# Nanobody substitutions against a bacterial response regulatory domain

The target is a bacterial response regulatory domain-containing protein.

Target sequence: MAIRVLLADDHEILRDGLSALLGRDKDIHVVGAASNGLEACELAKSLNPDVIVMDVSMPILNGIEATQKIMSEMPDMKIIALTMHREKFYVNGIKASGAKGYLLKDCAFDQLRNAIHTIANGDEYFENSLAVKV

Starting nanobody, numbered sequentially along the chain: EVQLQASGGGLVQAGGSLRLSCAASGSLSSYPIKAWYRQSPGKERELVAKSLFVYTEYADSVKGRFTISNDAAKNTVDLQMNSLKPEDTAVYYCNAANEDGDPDDDDEGSVWGQGTQVTVSS

Folding the sequences together gives this model.
Amino acid sequence: MAIRVLLADDHEILRDGLSALLGRDKDIHVVGAASNGLEACELAKSLNPDVIVMDVSMPILNGIEATQKIMSEMPDMKIIALTMHREKFYVNGIKASGAKGYLLKDCAFDQLRNAIHTIANGDEYFENSLAVKV
Amino acid sequence: EVQLQASGGGLVQAGGSLRLSCAASGSLSSYPIKAWYRQSPGKERELVAKSLFVYTEYADSVKGRFTISNDAAKNTVDLQMNSLKPEDTAVYYCNAANEDGDPDDDDEGSVWGQGTQVTVSS
Repeated sequence: MAIRVLLADDHEILRDGLSALLGRDKDIHVVGAASNGLEACELAKSLNPDVIVMDVSMPILNGIEATQKIMSEMPDMKIIALTMHREKFYVNGIKASGAKGYLLKDCAFDQLRNAIHTIANGDEYFENSLAVKV
Repeated sequence: EVQLQASGGGLVQAGGSLRLSCAASGSLSSYPIKAWYRQSPGKERELVAKSLFVYTEYADSVKGRFTISNDAAKNTVDLQMNSLKPEDTAVYYCNAANEDGDPDDDDEGSVWGQGTQVTVSS
């Protein structure tokens, strides 16, 4: 049964590109896309995805606050944060929000695909498996 | 350009409370990290509290006594200081930043307020 994924990112080109690439994986089905944290919260409730890929830096409601809100209402939700920041303070904030994993936004696509499968299986993805910055 | 203005300092007896406020002249949306630092006489400037949205961290010396908060309606970053001790005497500085790093080394991506003096008498 395919993993149902919601993408939340305010960058249209990245969001569309990731949706297309993930759609090539027969075990993943992108069920929706959000362009801000409030829309992500609304779609999480209406679509009930297996995994949310959540950009931290979004307008209207940022991804950390959106994650916290979703986890308070849907405590079994599995969320991967995408971030531009490797600093410990950001990672700690992401963990405290209830996210089950994080990746740098410039990560290789295979890392994102692997992280989706990992947290869908009930594991966490906070490994130091970040892509090399270009 | 966004400017920060700290206020609320003063003289207080040990065990007392003060609330510092840091008002921003414009949007802080580019600066998700908010912080309060302090500098005691003869010491280096030290972190007191910082926030990333609702997430907060504190220096061990102030945990349980100080609370950082953000007020979006007033566009302020506040520091509630309870159970004050003479060793809390310092000039307090507010800061807003995009990156978590050494404030002395990074001119870009951060803004600082002027200091406000807090003096705690024994």

All structures and outcomes here are computed, so each ranking reflects a predicted interface rather than a laboratory measurement.

## Ser51→Gly

The Ser51→Gly mutant ranks lower than the starting sequence. This CDR2 position only grazes target Phe89 with either residue, so the contacts do not explain the loss. Glycine may make the local backbone too flexible.

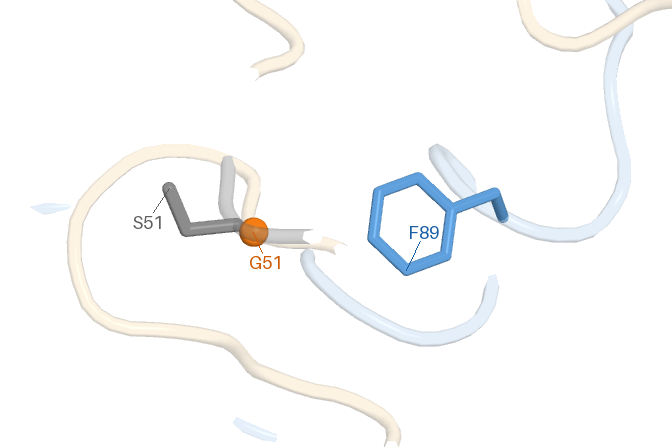
Ser51→Gly beside target Phe89, with the old side chain in gray, the new residue in orange and the target in blue. Each close-up shows one of several predicted models, with close polar atoms joined by dashes; the text goes by what most predictions agree on, which may be fewer bonds.

## Ser30→Gly/Phe53→Gly/Val54→Ile

With Ser30→Gly/Phe53→Gly/Val54→Ile, the modelled interface improves, and this mutant becomes the parent sequence. In CDR2, Phe53 lies against target Asn62, Ile64 and Glu65, whereas glycine only skims Ile64 and Gln68. Ile54 trades valine's contact with target Glu65 for Gln68 and Ala96, adding a backbone hydrogen bond with Gln68. Position 30 makes no lasting contact either way.

Nearby, binder Leu52 reaches target Gly93, and the hydrogen bond to target Asn92 passes from binder Glu57 to Tyr55. Removing the ring may let CDR2 settle differently, although no single substitution can be credited.

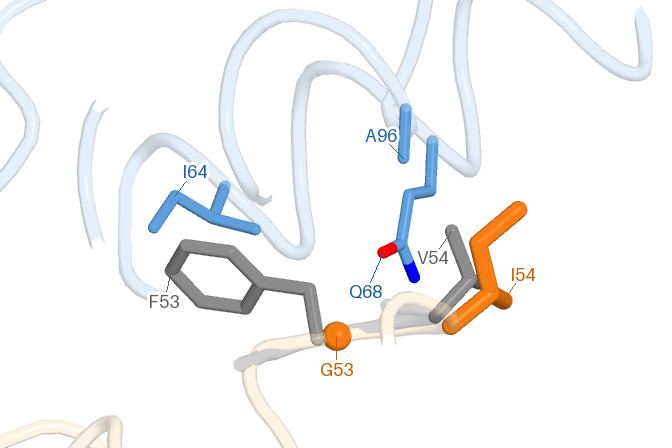
Phe53→Gly/Val54→Ile near target Ile64, Gln68 and Ala96, with the old binder overlaid on the new pose.

## Asn98→Thr/Pro103→Asn

Asn98→Thr/Pro103→Asn brings a predicted gain, and both CDR3 substitutions join the parent sequence. Asn98 hydrogen-bonds to target His85 and has a backbone hydrogen bond with Tyr90; with threonine, both links involve backbone. Position 103 has no stable contact before or after. In CDR1, Ser29 gains a hydrogen bond to target Glu65, so the benefit may come from a wider adjustment of the loops.

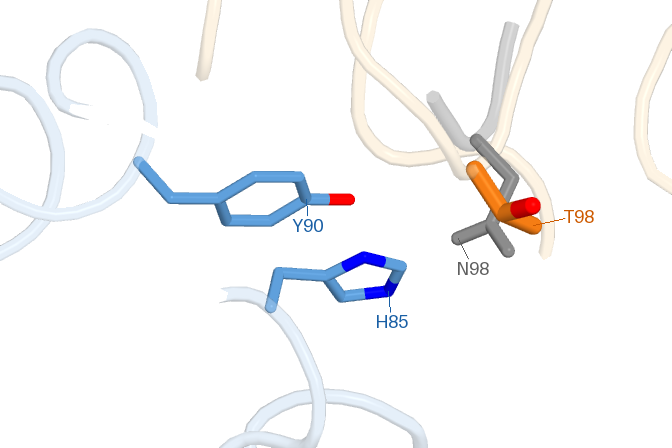
Asn98→Thr with target His85 and Tyr90.

## Tyr55→Thr/Glu57→Arg

Predicted affinity falls sharply with Tyr55→Thr/Glu57→Arg. In the parent sequence, Tyr55 covers target Phe89, Asn92, Gly93 and Ala96 and hydrogen-bonds to Asn92, while Glu57 rests against Phe89. The mutant cannot be placed reliably. Threonine is probably too short to span this helical surface, though the charge reversal at 57 may also contribute.

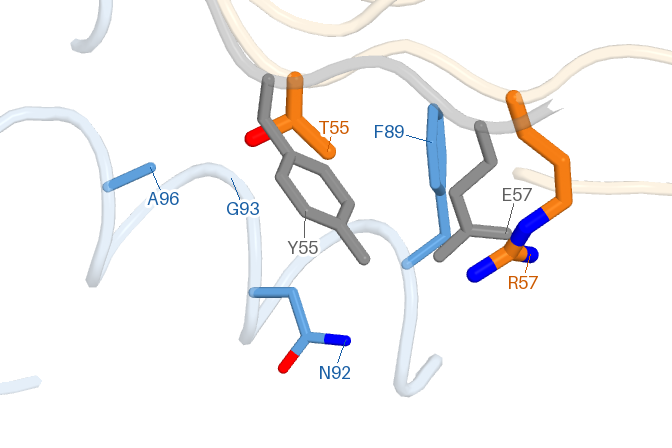
Tyr55→Thr/Glu57→Arg with target Phe89, Asn92, Gly93 and Ala96.

## Leu52→Phe/Gly53→Ala/Asp100→Asn

The Leu52→Phe/Gly53→Ala/Asp100→Asn mutant ranks worse than the parent sequence. Phe52 keeps leucine's contacts with target Ile64, Phe89, Tyr90 and Gly93 and adds Val56, while Ala53 meets target Ile64. Asn100 leaves target Glu87 and Phe89 for Met84. Binder Ile33 also loses target Phe89, and Thr98 its bond to target His85. Extra bulk in CDR2 may gain contacts at the expense of the neighbouring fit.

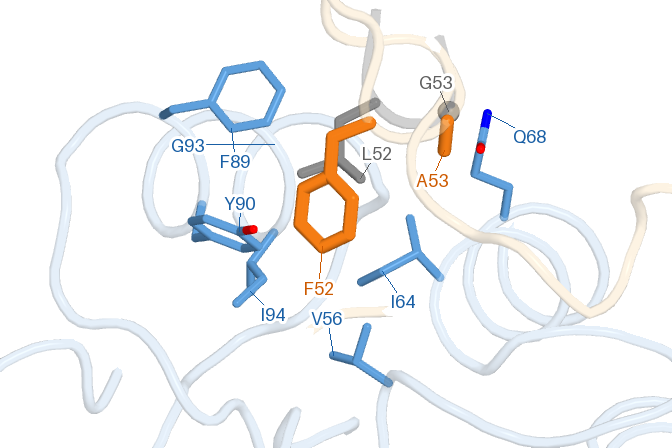
Leu52→Phe/Gly53→Ala among target residues including Val56, Ile64, Phe89 and Tyr90.

## Ser29→Phe/Gly53→Tyr/Tyr55→Trp

Ser29→Phe/Gly53→Tyr/Tyr55→Trp produces a large predicted loss, with no dependable bound arrangement. It removes the Ser29 hydroxyl that bonds to target Glu65 and the Ile60 backbone, along with the Tyr55 side chain that bonds to target Asn92. It also returns a ring to position 53. Crowding and lost hydrogen bonds are both plausible causes.

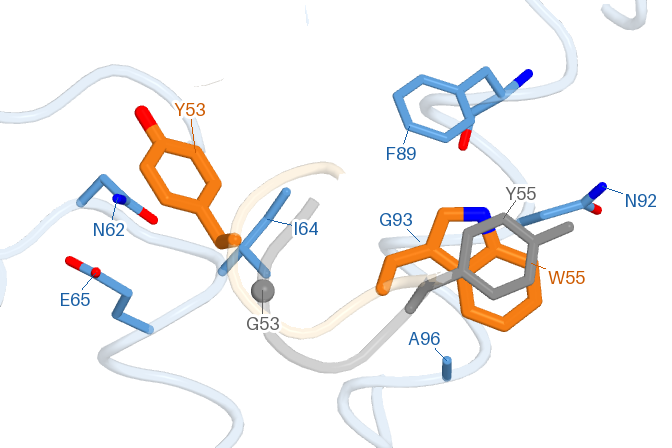
Gly53→Tyr/Tyr55→Trp near target residues including Ile64, Glu65, Phe89 and Asn92.

## Ser29→Met/Lys50→Arg/Asp100→Ala

The modelled interface deteriorates with Ser29→Met/Lys50→Arg/Asp100→Ala. Met29 still touches target Leu61 but makes none of serine's hydrogen bonds. Arg50 meets target Phe89 as lysine does, and Ala100 exchanges target Glu87 for Tyr90 while keeping Phe89. Binder Ile33 loses target Tyr90, and Thr98 loses its backbone bonds. New contacts from binder Pro32 and Glu99 apparently do not compensate.

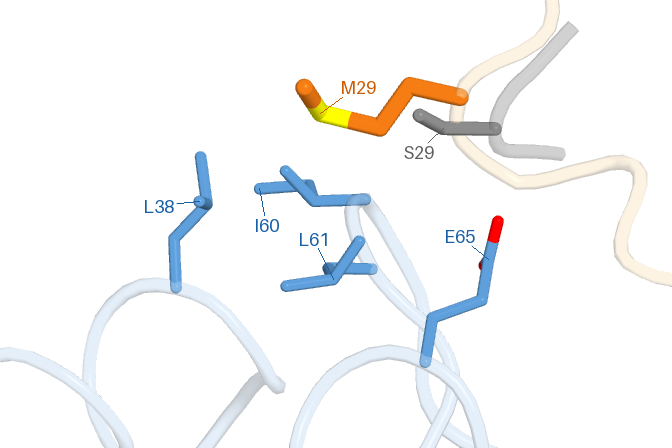
Ser29→Met near target Leu38, Ile60, Leu61 and Glu65, with the old binder overlaid on the new pose.

## Ser27→Asp/Asp100→Asn

Ser27→Asp/Asp100→Asn ranks about level with the parent sequence and is not carried forward. Position 27 loses only a glancing contact with target Ile60, and Asn100 again moves from target Glu87 and Phe89 to Met84. Binder Ser29 and Pro32 gain contacts around target Asn62, while Ser29 loses its bonds to target Ile60 and Glu65 and Ile33 loses target Phe89. These shifts may cancel, and they suggest that Asp100→Asn alone does not explain the earlier loss alongside Phe52 and Ala53.

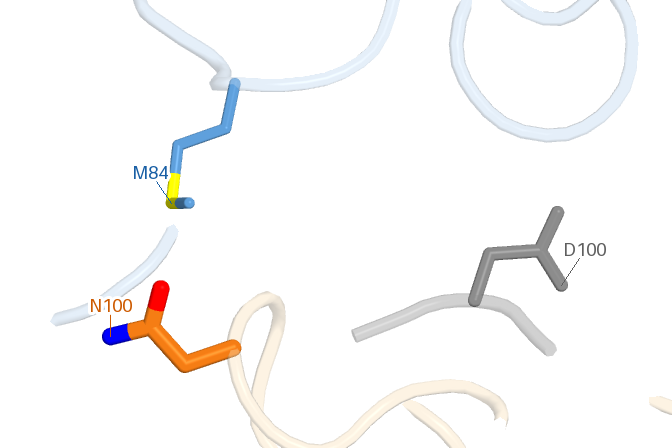
Asp100→Asn beside target Met84, with the old binder overlaid on the new pose.

## Tyr55→Arg

On its own, Tyr55→Arg ranks far lower. Tyrosine's fit along target Phe89, Asn92, Gly93 and Ala96 gives way to a complex too uncertain to interpret. This isolates position 55 as important: a flexible, charged chain probably cannot replace a flat ring lying over a helix with small glycine and alanine residues.

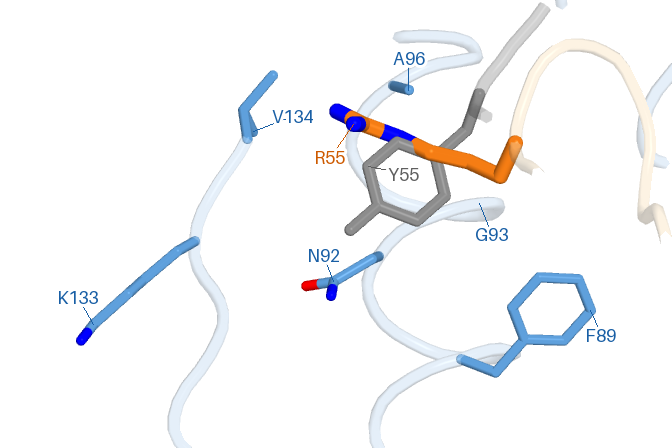
Tyr55→Arg with target residues including Phe89, Asn92, Gly93 and Ala96.

## Ser29→Val

Ser29→Val lowers predicted affinity. Valine sits against target Ile60, Leu61 and Asn62 without serine's hydrogen bonds. The backbone bonds from binder Ile54 to target Gln68 and from binder Thr98 to target His85 also disappear. This target loop seems to prefer a small polar partner to a branched hydrophobic one.

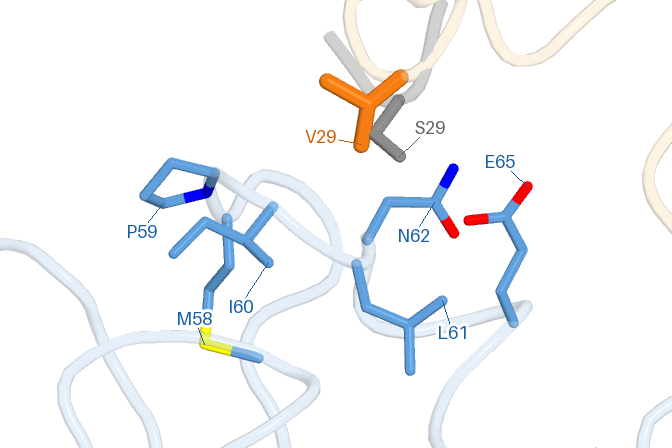
Ser29→Val beside the target loop from Met58 to Asn62, and Glu65.

## Ile33→Phe/Ser51→Phe

A steep predicted loss follows Ile33→Phe/Ser51→Phe, and the nanobody has no trustworthy placement. In the parent sequence, CDR1 Ile33 nestles against target Phe89 and Tyr90, while Ser51 hardly reaches Phe89. The added rings may crowd this patch or disturb the nanobody's own fold.

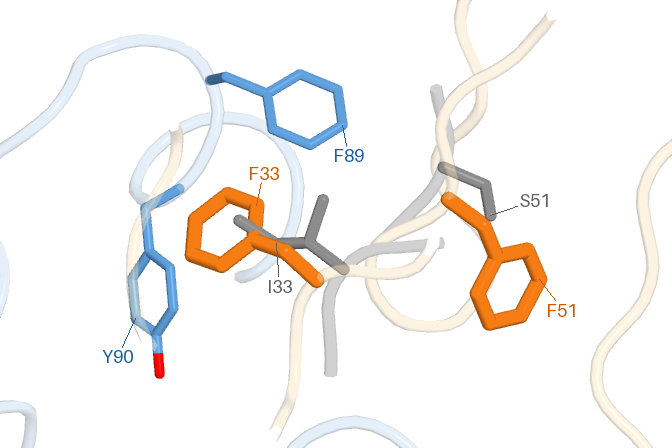
Ile33→Phe/Ser51→Phe with target Phe89 and Tyr90.

## Lys50→Tyr/Glu57→Tyr/Thr98→Gln

The Lys50→Tyr/Glu57→Tyr/Thr98→Gln mutant ranks far worse. Lys50 and Glu57 both lean on target Phe89 in the parent sequence, and Thr98 has backbone bonds with target His85 and Tyr90. The new contacts cannot be read with confidence. Rigid rings may fit around Phe89 less readily than flexible chains, but glutamine could also be responsible.

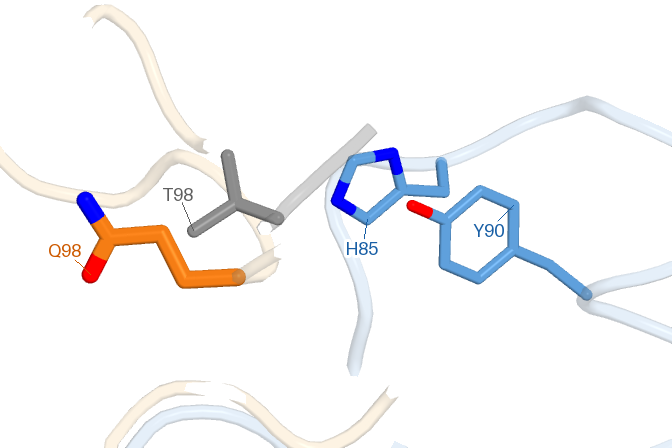
Thr98→Gln with target His85 and Tyr90.

## Ser29→Tyr

With Ser29→Tyr, predicted affinity falls. Tyrosine contacts only target Ile60, giving up serine's hydrogen bonds and its contact with target Leu61. A hydroxyl alone appears insufficient; it probably has to sit close to the binder backbone.

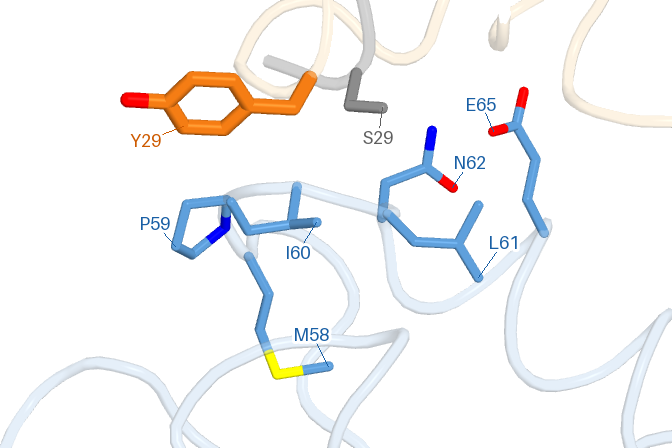
Ser29→Tyr beside target Met58 through Asn62, and Glu65.

## Gly53→Tyr/Glu57→Pro/Glu99→Leu

The modelled interface deteriorates severely with Gly53→Tyr/Glu57→Pro/Glu99→Leu, leaving the binding geometry unresolved. In the parent sequence, Glu57 contacts target Phe89, Gly53 skims target Ile64 and Gln68, and Glu99 brushes target His85 and Glu87. Bulk at 53, proline's backbone constraint at 57 or lost polarity at 99 could each contribute.

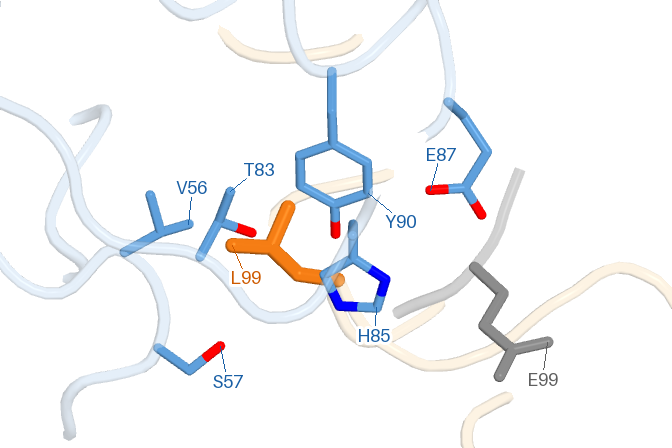
Glu99→Leu near target residues including Ser57, Thr83, His85 and Glu87, with the mutant overlaid on the earlier pose.

## Lys50→Trp/Ser51→Trp

Lys50→Trp/Ser51→Trp ranks far below the parent sequence. Lys50 originally lies against target Phe89, with Ser51 at the edge of contact, and no credible complex emerges once they are replaced. Adjacent tryptophans probably need more room than this part of CDR2 offers.

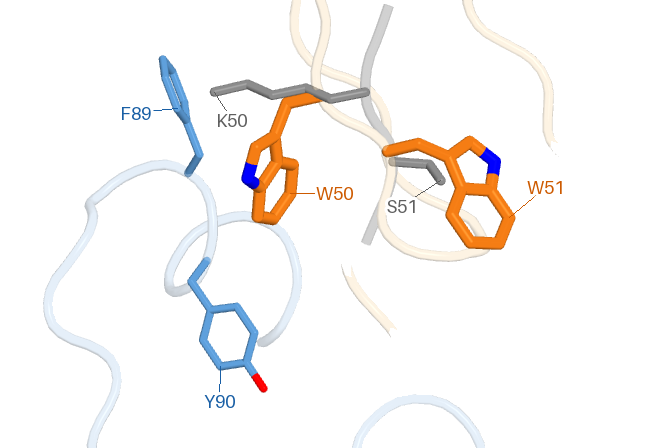
Lys50→Trp/Ser51→Trp with target Phe89 and Tyr90.

## Asp102→Phe

Predicted affinity rises with Asp102→Phe, which is carried forward. This CDR3 aspartate has no persistent target contact, and phenylalanine only just reaches target Tyr90. Elsewhere, binder Pro32 gains target Val56 and Asn62, Ser29 trades its bond to target Glu65 for a backbone-to-backbone bond with Asn62, and Thr98 loses its backbone bonds.

Similar CDR1 shifts occur in both Asp100→Asn mutants without a gain, so the contacts do not fully explain this result. Removing a charge from the very acidic CDR3 may help.

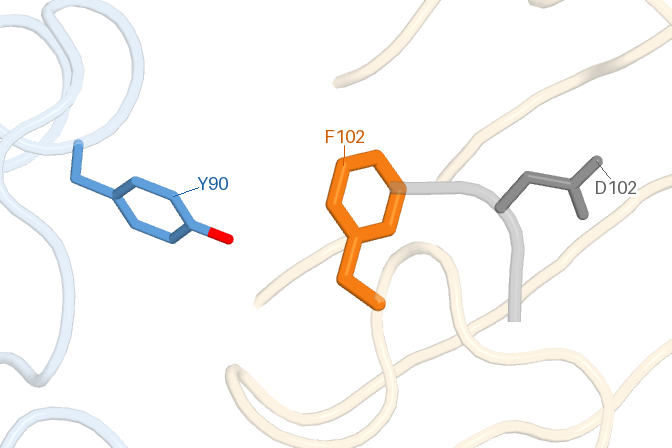
Asp102→Phe beside target Tyr90, with the old binder overlaid on the new pose.

## Ser30→Gly/Phe53→Gly/Val54→Ile/Asn98→Thr/Asp102→Phe/Pro103→Asn

The best design combines these substitutions. It ranks far higher than the starting nanobody, and its interface is predicted with confidence.

Final sequence: EVQLQASGGGLVQAGGSLRLSCAASGSLSGYPIKAWYRQSPGKERELVAKSLGIYTEYADSVKGRFTISNDAAKNTVDLQMNSLKPEDTAVYYCNAATEDGFNDDDDEGSVWGQGTQVTVSS

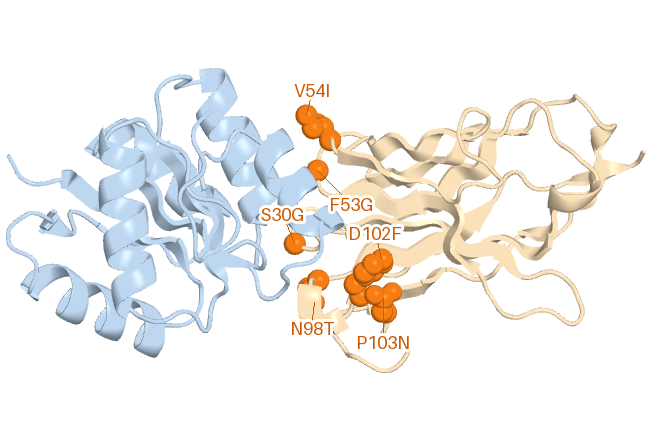
The whole final complex, with the target pale blue, the binder pale orange and side chains that differ from the start as orange spheres.

## What the predictions favor

The predictions favor a close fit around target Phe89 and Tyr90. Binder Ile33 and Leu52 supply medium-sized aliphatic chains, and Lys50 and Glu57 flank Phe89. Tyr55 provides a flat ring along the target helix and a hydrogen bond to Asn92. The preferred CDR2 also pairs Gly53 with Ile54, which reaches target Gln68 and Ala96.

At the target loop from Ile60 to Asn62, small, polar Ser29 outranks every replacement tried. In the final model, binder Pro32 adds contact nearby and Lys34 forms a salt bridge with target Glu65. Binder Glu99 hydrogen-bonds to target Ser57, Thr83, Met84 and His85, despite the like charge of target Asp55 close by. At the interface edge, position 102 favors phenylalanine over aspartate.

The substitutions to avoid are those that remove Tyr55 or enlarge Ser29, along with glycine at 51. Every mutant that adds aromatic bulk at binder positions 33, 50, 51, 52, 53 or 57 also ranks lower, although these substitutions appear only in combinations.